User: The target is the bacterial RNA-binding protein KhpA: MAVTDAVELIVKMLVKYPEDVGIQVNSFEPEEEDLSQLDISLQVHPDDRGRVIGRRGKTINALRTVIKAAAVKSQQRINIEVLDN

The starting nanobody, numbered sequentially, is: QVQLVESGGGSVQAGGSLRLSCAASGNLSNILVYGWFRQAPGKEREGVAALKASDGSTYYADSVKGRFTVSLDNAKNTVYLQMNSLKPEDTALYYCAASQSINIRYILRPELYQYWGQGTQVTVSA

The predicted pose of the binder on its target:
């Protein structure tokens, strides 16, 4: 299972409108490092933004923690942000 | 950079079959979805089929369900569109496309896709 599939699955379980969940990825490999960086941008229904972020960002930070831990195994640095729109 | 090159277009009689190929090259590590689109003269480009690169899940326009099959050969980085039971209304320029985004609601919408091939013509005669 790719890291992006795991993010998609978890976010869909958190939201009221899973059909509106979108994911965009960008990656690059710095020439002098062994790890690639993966930037994940999440799009959700506007009414679901709060569910994904959680109070004081606790929910999105928990997601970041779990996914970053899994990414050590895949040798990737992970960045996850929720888009405003 | 991603490059997509379609092939396999041609002319066929109604009821016939064609298989389109799309050779993908370049940095494919961020590609989440491949799609096939078509455009008939005077009409807007419309989504035909899409495939999620990670697990092979497929999505089809209602007009082609049961007749068209999209697939991916990961070893060759080639996306196929098998078109069976072709009809004159399937006549169009067919495009392969790729996206760094996935959103099921928009998976057959051209706006989701960043990379496009040049197109291959399919002509179905009565």
């Amino acid at each position: 299972m790719a890291v992006t599939d795991a993010v998609e699955l978890i976010v869909k379980m958190l939201v009221k409108y899973p059909e509106d969940v979108g994911i965009q990825v960008n990656s690059f490999e710095p020439e002098e490092e062994d790890l690639s960086q993966l930037d994940i941008s999440l799009q959700v229904h506007p009414d679901d933004r709060g569910r994904v972020i959680g109070r004081r960002g606790k929910t999105i930070n928990a997601l970041r923690t779990v996914i970053k831990a899994a990414a050590v195994k895949s040798q990737q640095r992970i960045n996850i942000e929720v888009l405003d729109n | 950079q991603v490059q997509l090159v379609e092939s396999g277009g041609g002319s066929v009689q109604a009821g016939g079959s064609l298989r389109l190929s799309c050779a993908a090259s370049g940095n494919l590590s961020n590609i989440l979805v491949y799609g096939w689109f078509r455009q008939a003269p005077g009409k807007e480009r419309e989504g035909v089929a899409a495939l999620k690169a990670s697990d092979g899940s497929t999505y089809y326009a209602d007009s082609v369900k049961g007749r068209f099959t999209v697939s991916l050969d990961n070893a060759k980085n080639t996306v196929y569109l098998q078109m069976n039971s072709l009809k004159p209304e399937d006549t169009a320029l067919y495009y392969c496309a790729a996206s760094q985004s996935i959103n099921i609601r928009y998976i057959l919408r051209p706006e989701l896709y960043q990379y496009w091939g040049q197109g291959t013509q399919v002509t179905v005669s009565a």

Model: All structures and binding effects here are computed, not measured.

User: What if the binder takes S to T at position 29, N to Y at 30 and L to F at 32? In CDR1, S29 grazes target S27, N30 lies along V25 to S27 and hydrogen-bonds to S27, and L32 rests on V25.

Model: Computed binding goes down sharply. No reliable pose emerges, perhaps because the rings crowd this target strand.

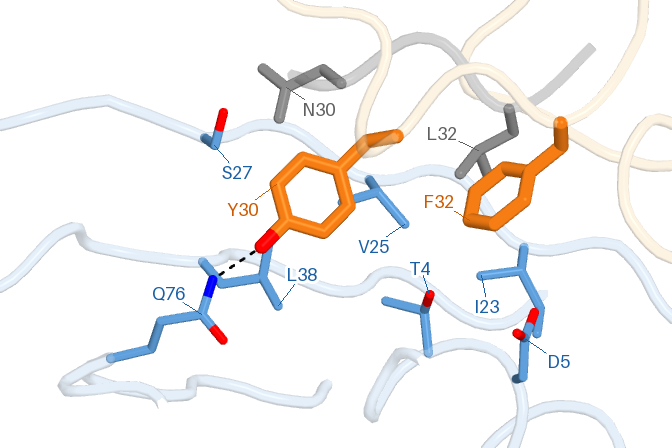
Positions 30 (N to Y) and 32 (L to F) near target V25 and S27, with old side chains gray, new ones orange and target residues blue. Here and below, any dashes link polar atoms that lie close in one sampled model; the text counts only contacts that most of the models share.

User: And S to T at position 29 with R to S at 105? R105, in CDR3, forms salt bridges with target E19 and D20.

Model: The predicted effect is strongly negative. The placement is uncertain, and losing the charge that suits those acids is a likely cause.

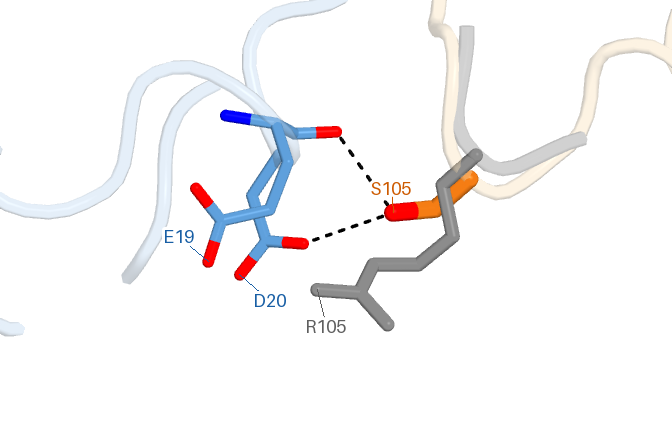
R to S at position 105, with target E19 and D20.

User: Take S to L at position 29 and S to F at 54. S54, in CDR2, hydrogen-bonds to target D5.

Model: This variant is far less likely to bind, by the model. It has no dependable pose; phenylalanine lacks the hydroxyl for D5, which may contribute.

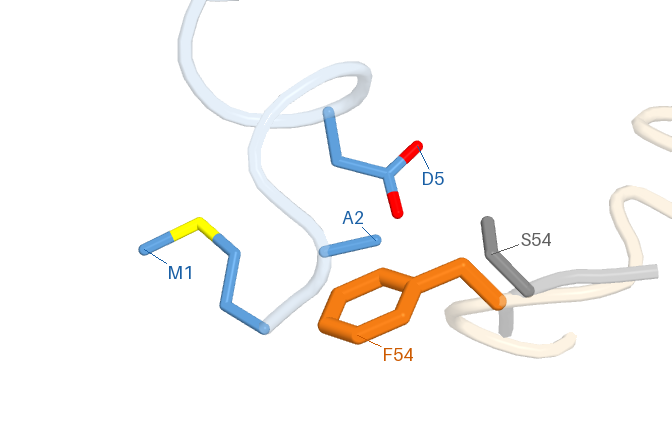
S to F at position 54, with target A2 and D5.

User: What about N to W at position 30 and S to G at 101? N30 bonds to target S27, and S101 sits against target Q24.

Model: Predicted affinity is much lower. With no clear pose, I can only suggest that tryptophan is too bulky or glycine loosens CDR3.

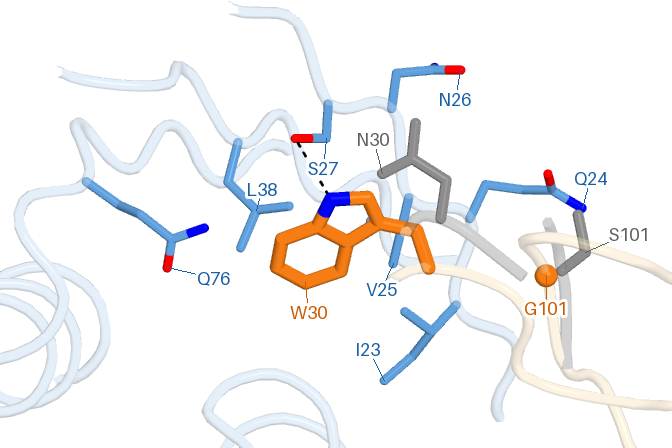
N to W at position 30 and S to G at 101, with target Q24 to S27.

User: Suppose N to Y at position 30, L to I at 32 and I to S at 102. The first two touch target V25, and I102 pairs backbones with target I23.

Model: Computed binding goes far down. The complex is unresolved, though losing N30's amide could again matter.

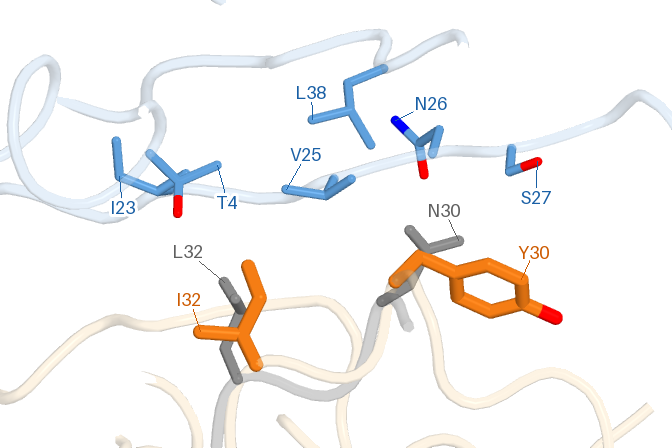
N to Y at position 30 and L to I at 32, with target I23, V25 and S27.

User: How about Q to L at position 100 and I to G at 102? Q100 hydrogen-bonds to target V25's backbone and N26, while I102 pairs with I23.

Model: The predicted effect is large and negative. No convincing pose forms. Leucine lacks the amide, and flexible glycine may weaken the strand pairing.

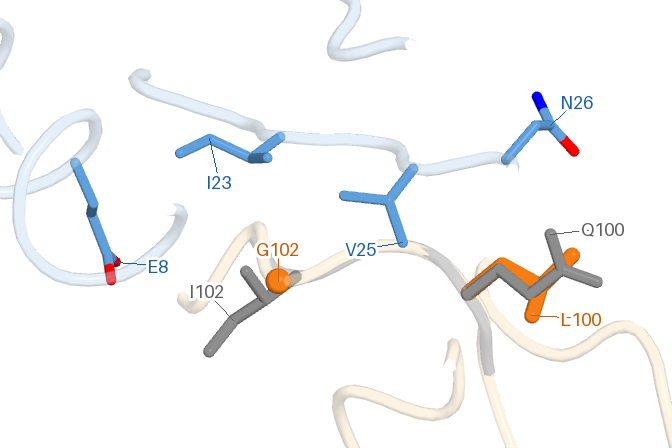
Q to L at position 100 and I to G at 102, laid onto the earlier design's pose, with target I23, V25 and N26.

User: And S to G at position 101 with I to L at 102, which contact target Q24 and I23?

Model: Predicted affinity is lower, though less drastically. The pose is uncertain; both new residues favor strands less than the old ones, a possible reason.

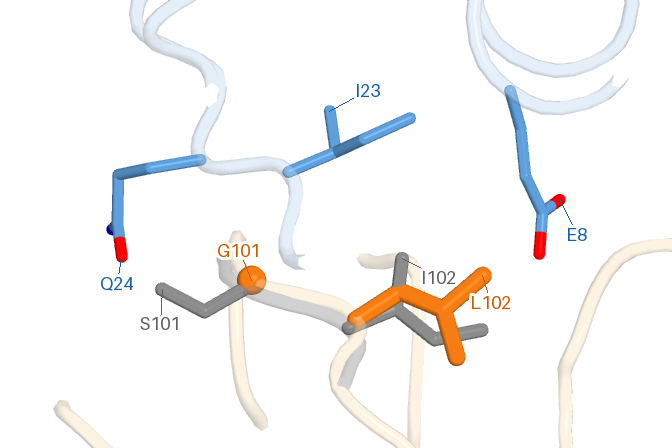
S to G at position 101 and I to L at 102, with target I23 and Q24.

User: This step has N to Y at position 27 and N to Q at 103. Binder N27 has no lasting contact, and N103 leans on target G22.

Model: Computed binding goes up, making this the current lead. Y27 hydrogen-bonds to target S27. Q103 bonds to target D20's backbone and covers D20 to G22, probably through its longer reach, and I102 now nestles against I23. Either substitution could be responsible.

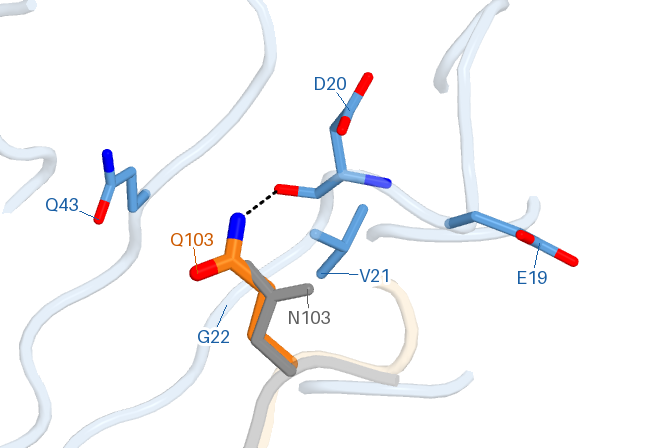
N to Q at position 103, with target D20, V21 and G22.

User: From there, consider Y to N at position 27, Q to N at 100 and I to Q at 104. Y27 bonds to target S27, Q100 to V25 and N26, and I104 only brushes K12, E19 and V21.

Model: It is more likely to bind, by the model, and becomes the current lead. Position 27 loses its bond, so that appears dispensable. N100 keeps the same partners, while Q104 gains a hydrogen bond to target K12, suggesting that this charged patch suits a polar residue.

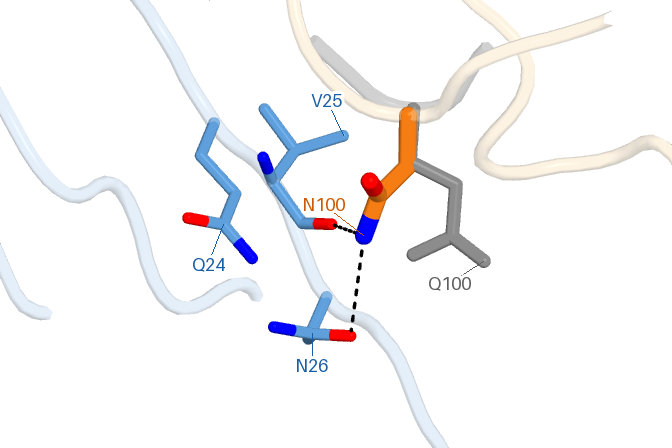
Q to N at position 100, with target Q24, V25 and N26.

User: What of A to V at position 53, S to T at 54 and S to L at 101? A53 makes no consistent contact, S54 bonds to target D5, and S101 touches Q24.

Model: Predicted affinity is about unchanged, so the current lead stays. V53 remains uninvolved, T54 keeps the bond and presses on target A2 and D5, and L101 still meets Q24. There seems to be room for these larger residues.

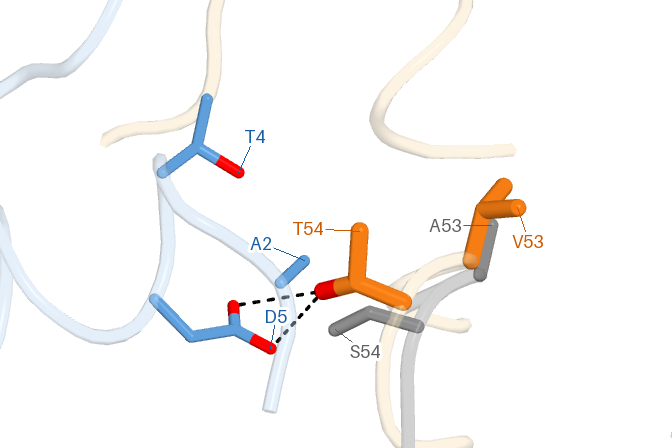
A to V at position 53 and S to T at 54, with target A2, T4 and D5.

User: What about S to T at position 54 with Y to S at 106? S54 bonds to target D5; Y106 has no regular partner.

Model: The predicted effect is positive, and both substitutions enter the current lead. T54 keeps the bond and adds contact with target A2, although binder D55 now sits near the like-charged D5. S106 makes no stable contact. Threonine's methyl may help, but it was present in the previous, neutral step too, so the contacts leave the gain partly unexplained.

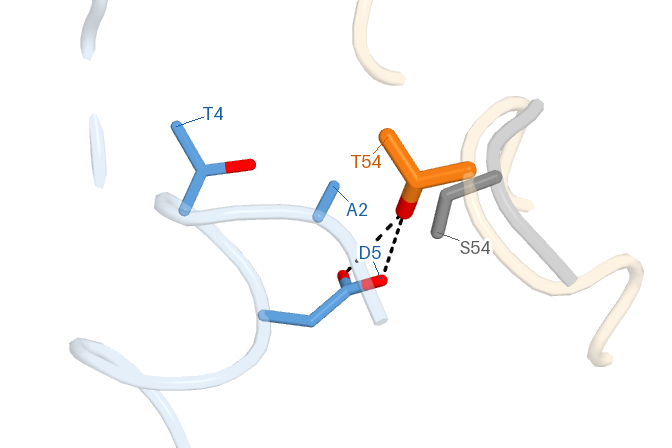
S to T at position 54, with target A2, T4 and D5.

User: Take N to V at position 100 and Q to Y at 103. These amides bond to the backbones of target V25 and D20, respectively.

Model: Computed binding goes down steeply. The model finds no trustworthy pose, plausibly because neither replacement reproduces those amide bonds.

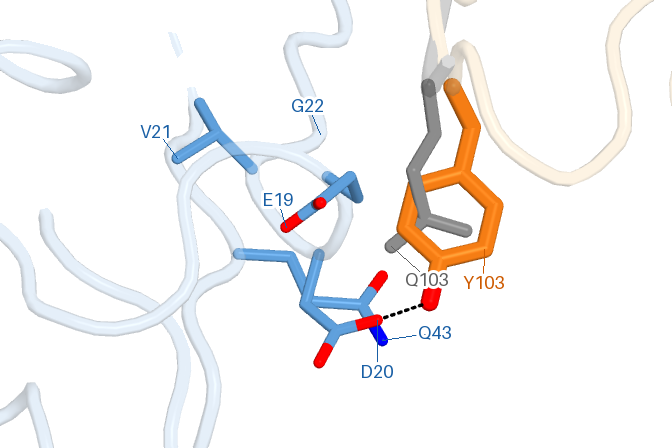
Q to Y at position 103, with target D20, V21 and G22.

User: And N to S at position 100 with S to P at 101, which meet target V25 and Q24?

Model: The result is much less likely to bind, by the model. Its placement is unclear. Serine may be too short, and proline tends to distort strands.

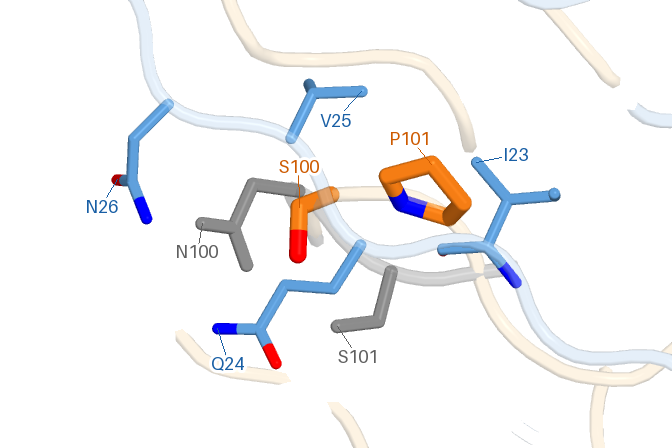
N to S at position 100 and S to P at 101, laid onto the earlier design's pose, with target Q24 and V25.

User: How about T to I at position 54 and R to Y at 105? T54 touches target A2 and bonds to D5; R105 forms salt bridges with E19 and D20 and pairs backbones with E19.

Model: Predicted affinity is far lower. No firm pose appears, probably because the hydroxyl and the charge that suit these acids are gone.

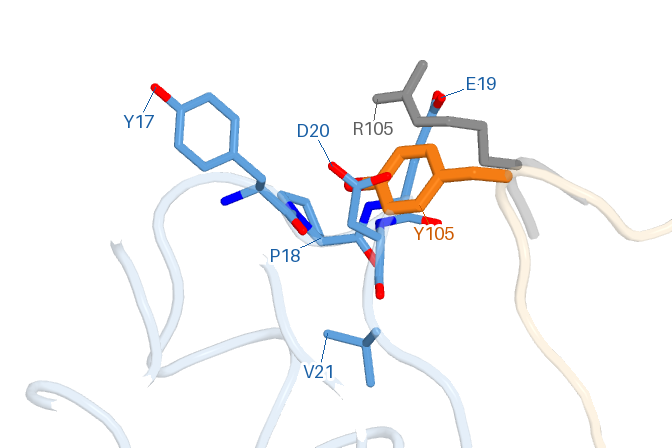
R to Y at position 105, laid onto the earlier design's pose, with target E19 and D20.

User: Suppose L to G at position 32 and S to T at 101. L32 covers target I23 and V25, and S101 touches Q24.

Model: The predicted effect is heavily negative. The pose is unsettled; glycine would leave that hydrophobic patch bare, though threonine may share the blame.

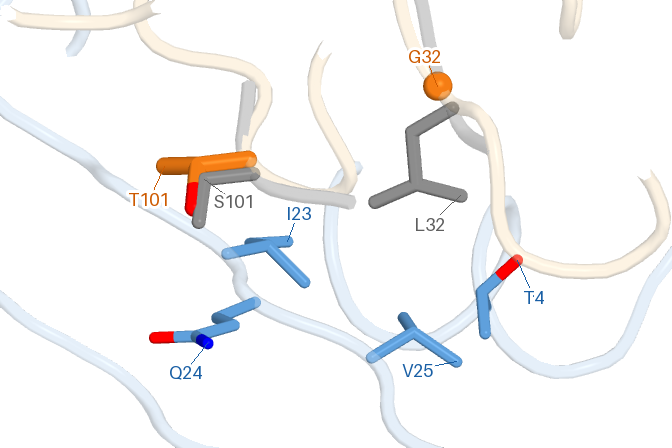
L to G at position 32 and S to T at 101, with target I23, Q24 and V25.

User: What about N to I at position 30, L to R at 32 and D to E at 55? N30 bonds to target S27, L32 covers I23 and V25, and D55 lies near D5.

Model: Computed binding goes down greatly. I30 keeps the packing without the hydrogen bonds, R32 trades I23 for a bond to target T4, and E55 only skims D5. Binder K52 loses its salt bridge to D5 and nears the like-charged K12, while Q104 and R105 lose packing on E19 and D20, respectively. These losses probably outweigh the new bond.

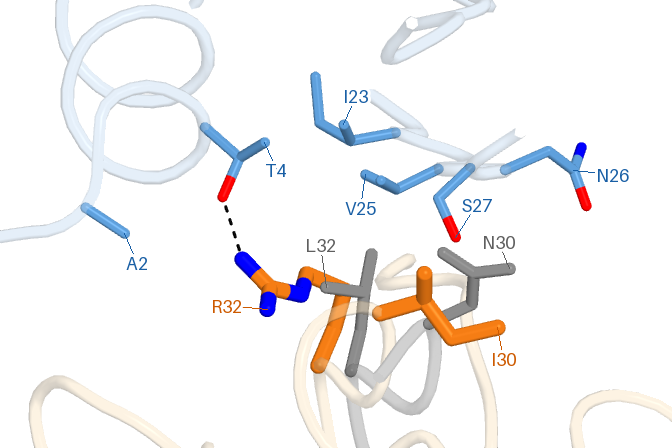
N to I at position 30 and L to R at 32, with target T4, I23, V25 and S27.

User: Which design comes out best?

Model: The one carrying T54, N100, Q103, Q104 and S106, with a confident modelled interface and much higher predicted affinity than the start: QVQLVESGGGSVQAGGSLRLSCAASGNLSNILVYGWFRQAPGKEREGVAALKATDGSTYYADSVKGRFTVSLDNAKNTVYLQMNSLKPEDTALYYCAASNSIQQRSILRPELYQYWGQGTQVTVSA

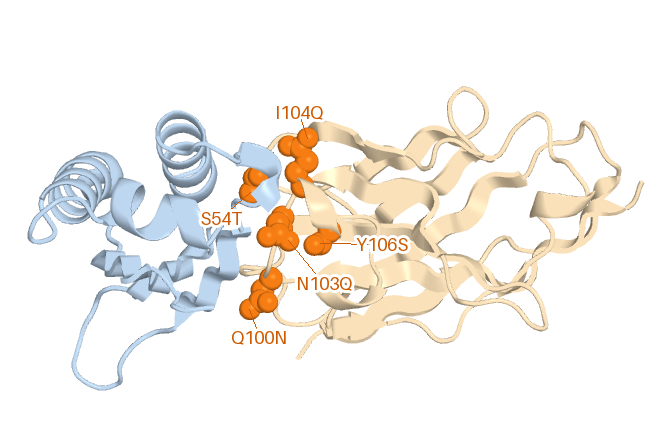
The final complex, target pale blue and binder pale orange, with side chains that differ from the start as orange spheres.

User: What does this target want from a binder?

Model: The predictions favor a CDR3 that pairs backbones with target I23 and V25, with an amide at position 100 and isoleucine at 102. They favor glutamines at 103 and 104 for target D20 and K12, and arginine at 105 for E19 and D20. Binder K52 supplies positive charge for target D5 and E8, and a small hydroxyl residue at 54 suits D5. In CDR1, N30 bonds to target S27 while L32 covers I23 and V25.

They disfavor aromatics at position 30, glycine or proline in the pairing stretch, and removing the polar partners of the target's acids. Because every step combines substitutions, these single-position preferences remain inferences.